Fitting an antibody to an N-acetyltransferase domain

How does a binder grip a surface that mixes opposite charges, exposed backbone and greasy side chains? That is the problem posed by this site, mostly strands and a loop, on an N-acetyltransferase domain-containing protein from Nostocales. Every structure and binding outcome here is a prediction, with no experiment behind it.

Target: MIEIKPLSKQTLTAAIDLADKVFQYQRWWEKASWVFQLSLIHGYFPKLLLGLLGISWCHYWVAVNEKADVLGITGLYTRSGNSETYWLGWTCVNPEARGQGIGAKLVDFVISQAKNSGANYLKLYTSDLPDNAIARQLYERRGFELVQQVLQKHKQTTFNILYYQLPLK

Starting antibody Fv: VH: EVQLVESGGGLVQPGGSLRLSCAASGYTSSVYYNNWVRQAPGKGLEWVGMINNKSGNIRYNQKFKDRFTISVDKSKNTLYLQMNSLRAEDTAVYYCARYEITSSGSSLDYWGQGTLVTVSS VL: DIQMTQSPSSLSASVGDRVTITCRASKTIDFFLAWYQQKPGKAPKLLIYSASYLQSGVPSRFSGSGSGTDFTLTISSLQPEDFATYYCQQYDSDPVTFGQGTKVEIK

Numbering is sequential along each chain. Antibody residues are marked heavy or light, and all others belong to the target. Each round changes the template, the best design so far, which stays in place unless outperformed.

Round 1. Q: Light K27, in CDR-L1, forms a salt bridge with target E84. What does light K27N do?
A: It is predicted to be neutral. Asparagine hydrogen-bonds to the G81 backbone, perhaps offsetting the lost bridge, while several hydrogen bonds shift elsewhere.

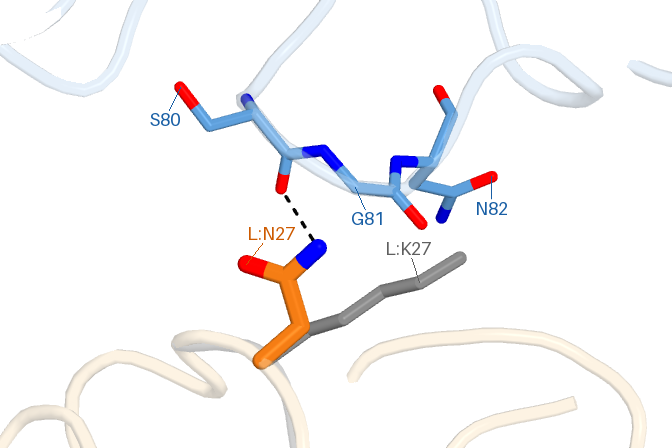
Light K27N near target S80, G81 and N82, with the old binder overlaid on the new pose: old side chain gray, new orange, target blue. Here and below, any dashes link polar atoms that lie close in one sampled model; only those that persist from model to model count as bonds in the text.

Round 2. Q: Light D94, in CDR-L3, hydrogen-bonds through its backbone to target Y121. How does light D94H fare?
A: Predicted binding is about the same. That bond survives, presumably because it needs no particular side chain, though heavy Y33 loses its bond to E145.

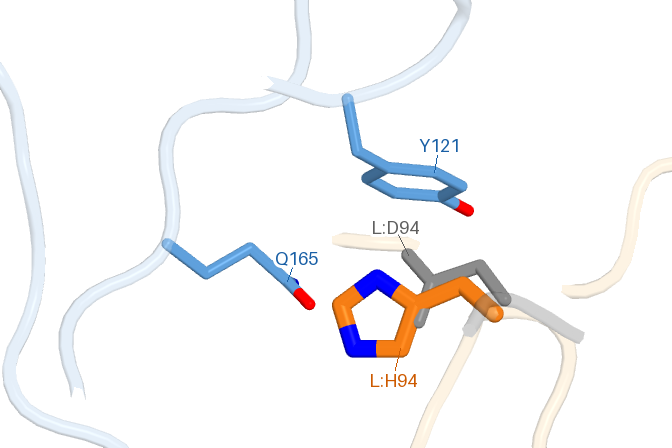
Light D94H beside target Y121 and Q165.

Round 3. Q: Light D92, in CDR-L3, hydrogen-bonds to target N82 and holds K123 by a salt bridge and a backbone hydrogen bond. What follows from light D92K?
A: It underperforms in silico. No reliable pose emerges, but repulsion between the two lysines is a plausible cause.

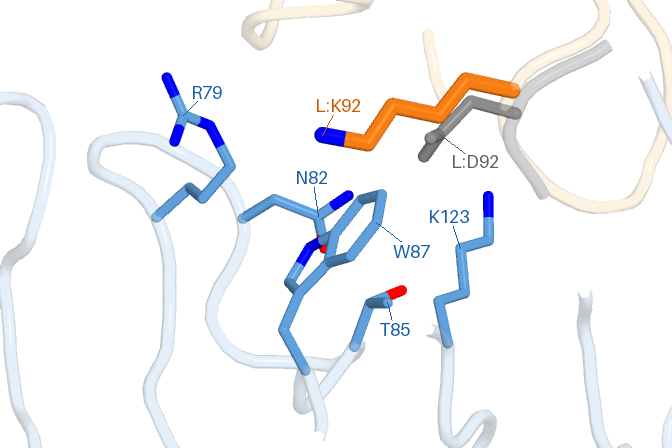
Light D92K among target R79, N82 and K123.

Round 4. Q: Heavy Y33, in CDR-H1, hydrogen-bonds to target E145 and the L146 backbone. What about heavy Y33L?
A: Predicted binding is weaker. The pose is uncertain, though the missing hydroxyl and ring may explain the decline.

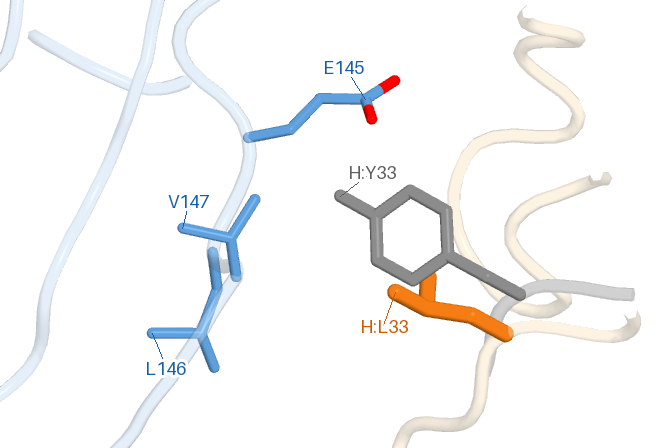
Heavy Y33L near target E145, L146 and V147.

Round 5. Q: Light F31, in CDR-L1, rests against target Y163. What happens with light F31W?
A: It matches the template in silico and is not kept. The complex is too uncertain to show what the larger ring touches.

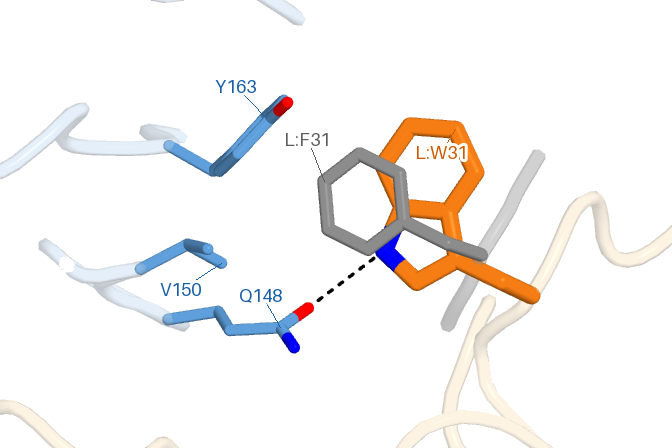
Light F31W with target Q148, V150 and Y163.

Round 6. Q: Heavy Y99, in CDR-H3, hydrogen-bonds to the backbone of target V147. How does heavy Y99E compare?
A: The change is predicted to be deleterious, with no dependable pose. Charged glutamate cannot donate a hydrogen bond and may be costly to bury here.

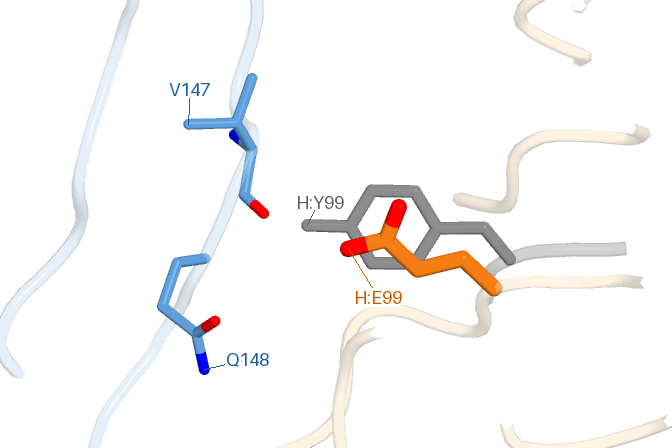
Heavy Y99E beside target V147 and Q148.

Round 7. Q: Light T28, in CDR-L1, lies against target loop residues G81 and N82. What does light T28S do?
A: It outperforms the template in silico and replaces it. Serine still touches G81, and its backbone now hydrogen-bonds to N82 and the G81 backbone. Shedding threonine's methyl branch may let the loops settle together.

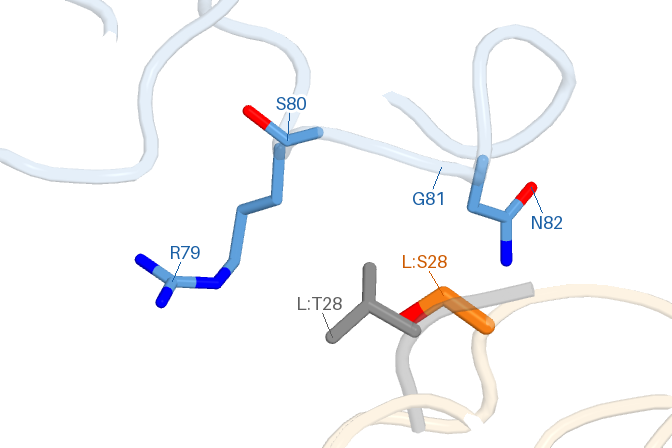
Light T28S along target R79, S80, G81 and N82.

Round 8. Q: Light S93, in CDR-L3, sits against target Y121. What comes of light S93D?
A: Predicted binding weakens. Aspartate gains a hydrogen bond to T85 and a salt bridge with K123, but the Y121 contact goes, as does a bridge between heavy K54 and E140. Those losses, or charge crowding beside light D92, may outweigh the gains.

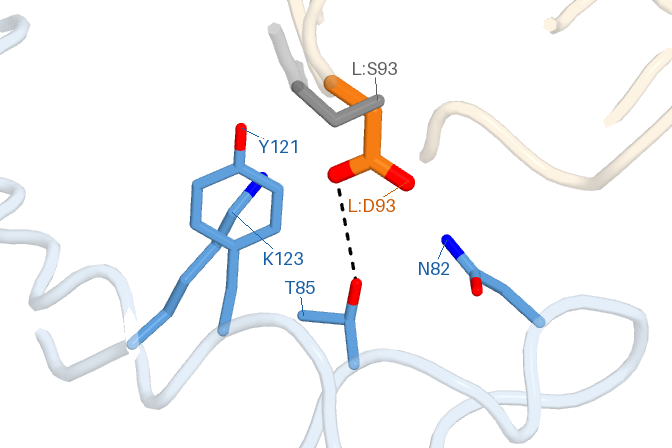
Light S93D among target T85, Y121 and K123.

Round 9. Q: Light D30, in CDR-L1, forms a salt bridge with target R79. How does light D30E fare?
A: It underperforms in silico. Glutamate keeps the bridge and adds packing against R79 and W87, so the contacts do not explain the result.

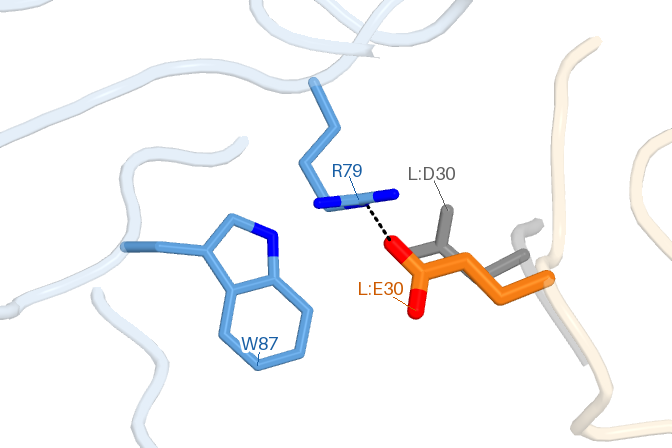
Light D30E beside target R79 and W87.

Round 10. Q: Heavy R59, in CDR-H2, pairs its charge with target E145. What is the effect of heavy R59A?
A: It is predicted to be deleterious. Alanine makes no lasting contact, and light Y91 loses its packing against Q148. Arginine's reach or charge probably matters.

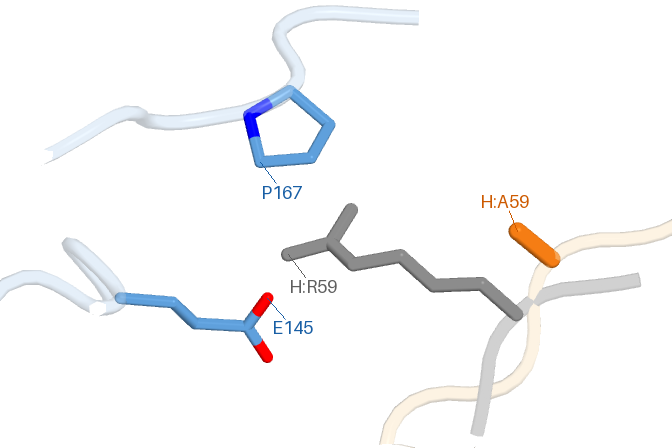
Heavy R59A near target E145 and P167.

Round 11. Q: Light S28 touches target G81 and bonds through its backbone to G81 and N82. What about light S28L?
A: Predicted binding holds level, so serine stays. Leucine keeps both bonds and lies against R79, G81 and N82. Size may matter less here than avoiding threonine's branch next to the backbone.

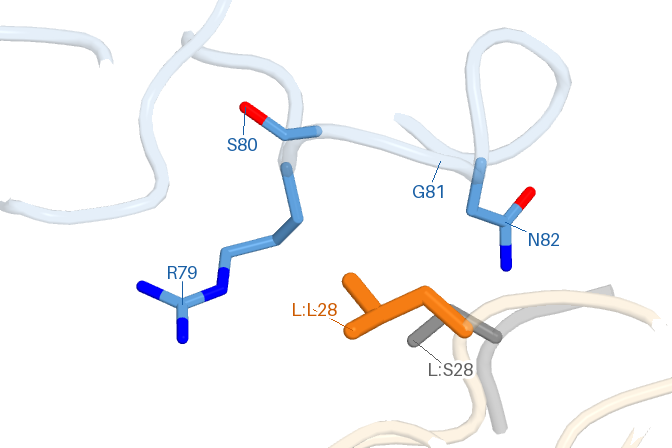
Light S28L along target R79, S80, G81 and N82.

Round 12. Q: Light F31 contacts target Y163. What does light F31W do on the template carrying light S28?
A: Predicted binding is stronger, and the change is kept. The broader ring spans R79, W87 and Y163, a patch suited to aromatic and cation–π contacts. The contrast with round 5 may reflect light S28 positioning the loop, or simply that earlier pose's uncertainty.

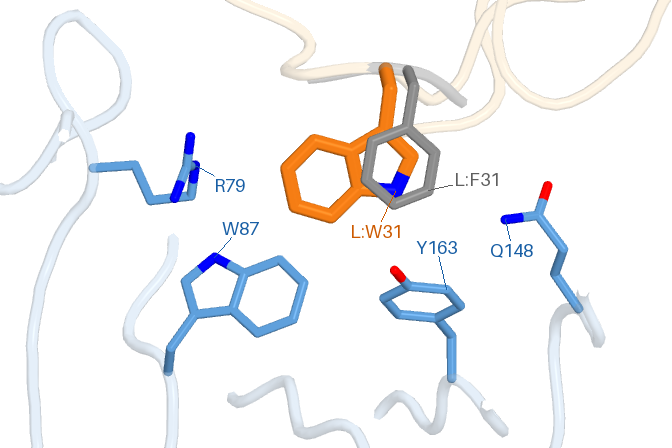
Light F31W among target R79, W87 and Y163.

Round 13. Q: Light D94 makes its backbone hydrogen bond to target Y121. How does light D94Y compare?
A: It is predicted to be beneficial and joins the template. Tyrosine retains that bond and adds one to Q165, although heavy Y33 loses its bond to E145. Reach is the likely advantage, since neither aspartate nor histidine bonds to Q165.

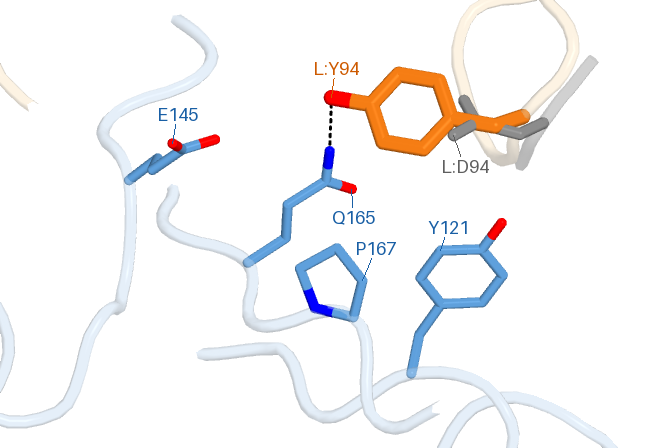
Light D94Y with target Y121, E145, Q165 and P167.

Round 14. Q: Light D30 pairs with target R79. What follows from light D30G?
A: Predicted binding is far weaker. Glycine has no stable contact, and light F32 no longer touches K123. The lost charge pair and a floppier loop could both contribute.

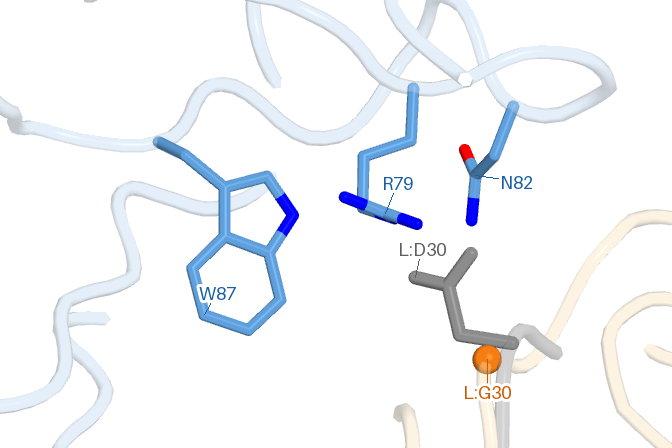
Light D30G near target R79, N82 and W87.

Round 15. Q: Heavy Y33 now leans on target L146 and hydrogen-bonds to its backbone. What does heavy Y33D do?
A: It underperforms in silico. Aspartate makes no persistent contact, and light F32 loses K123, though heavy I101 gains packing against Q148. Like leucine, aspartate probably lacks the reach and hydroxyl this position uses.

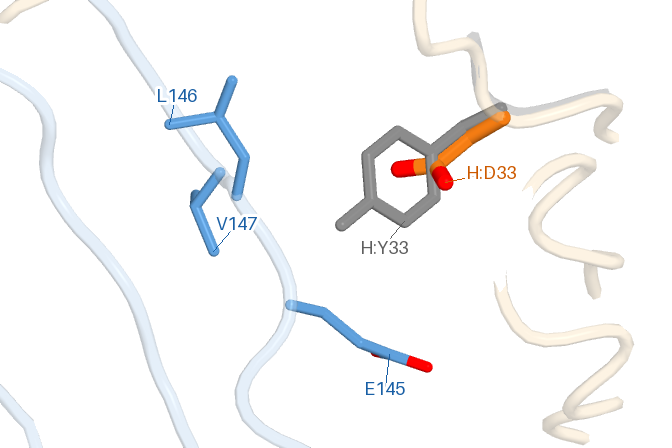
Heavy Y33D beside target E145, L146 and V147.

Round 16. Q: Light D30 bridges to target R79. How does light D30E fare alongside light W31 and light Y94?
A: The change is predicted to be strongly deleterious. Glutamate keeps the bridge and lies against R79, so the contacts again offer no explanation. Its extra length may fit poorly.

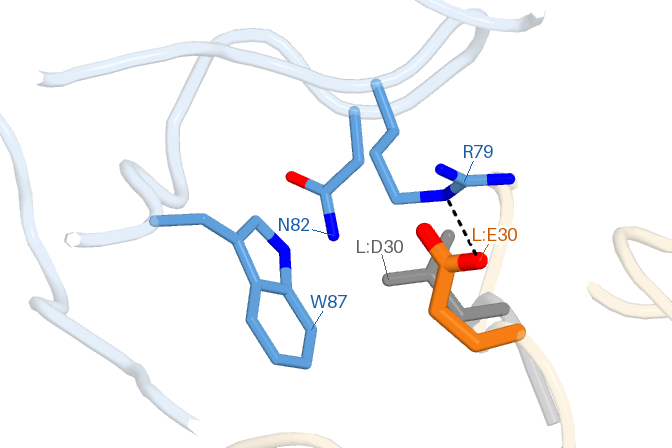
Light D30E with target R79, N82 and W87.

The best design carries light T28S, light F31W and light D94Y. It far outperforms the start in silico, and its interface is modelled with confidence.

Final design: VH: EVQLVESGGGLVQPGGSLRLSCAASGYTSSVYYNNWVRQAPGKGLEWVGMINNKSGNIRYNQKFKDRFTISVDKSKNTLYLQMNSLRAEDTAVYYCARYEITSSGSSLDYWGQGTLVTVSS VL: DIQMTQSPSSLSASVGDRVTITCRASKSIDWFLAWYQQKPGKAPKLLIYSASYLQSGVPSRFSGSGSGTDFTLTISSLQPEDFATYYCQQYDSYPVTFGQGTKVEIK

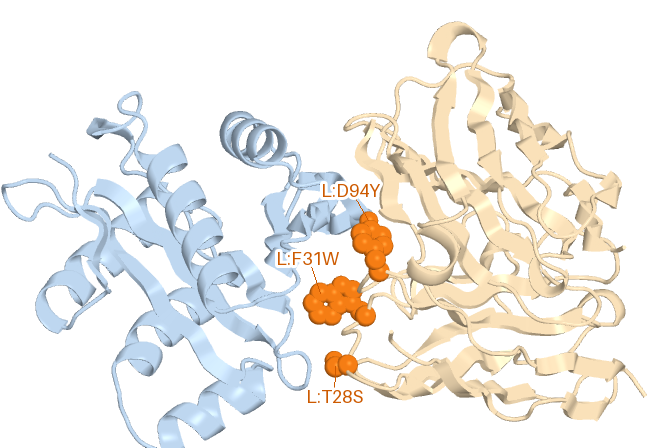
The final complex, with the target pale blue, the antibody pale orange and the changed side chains as orange spheres.

What does this target want from a binder? The predictions favor aspartates at light 30 and light 92, facing target R79 and K123. They favor tryptophan at light 31 across R79, W87 and Y163, at least with serine at light 28, whose backbone meets the target loop. Tyrosine suits light 94, where it reaches Q165.

On the heavy chain, they favor tyrosine at 33 against L146 and arginine at 59, which finishes against P167. Tyrosine is also preferred to glutamate at heavy 99, although it shows no final contact. Heavy S55 and heavy N57 bond to E145, while heavy I101, light F32 and light Y91 cover the strands, but these positions are untested.

The predictions argue against reversing the charge at light 92, lengthening or removing the side chain at light 30, adding an acid at light 93, and shortening heavy 33, 59 or 99. Keeping or adding a salt bridge does not by itself ensure stronger predicted binding.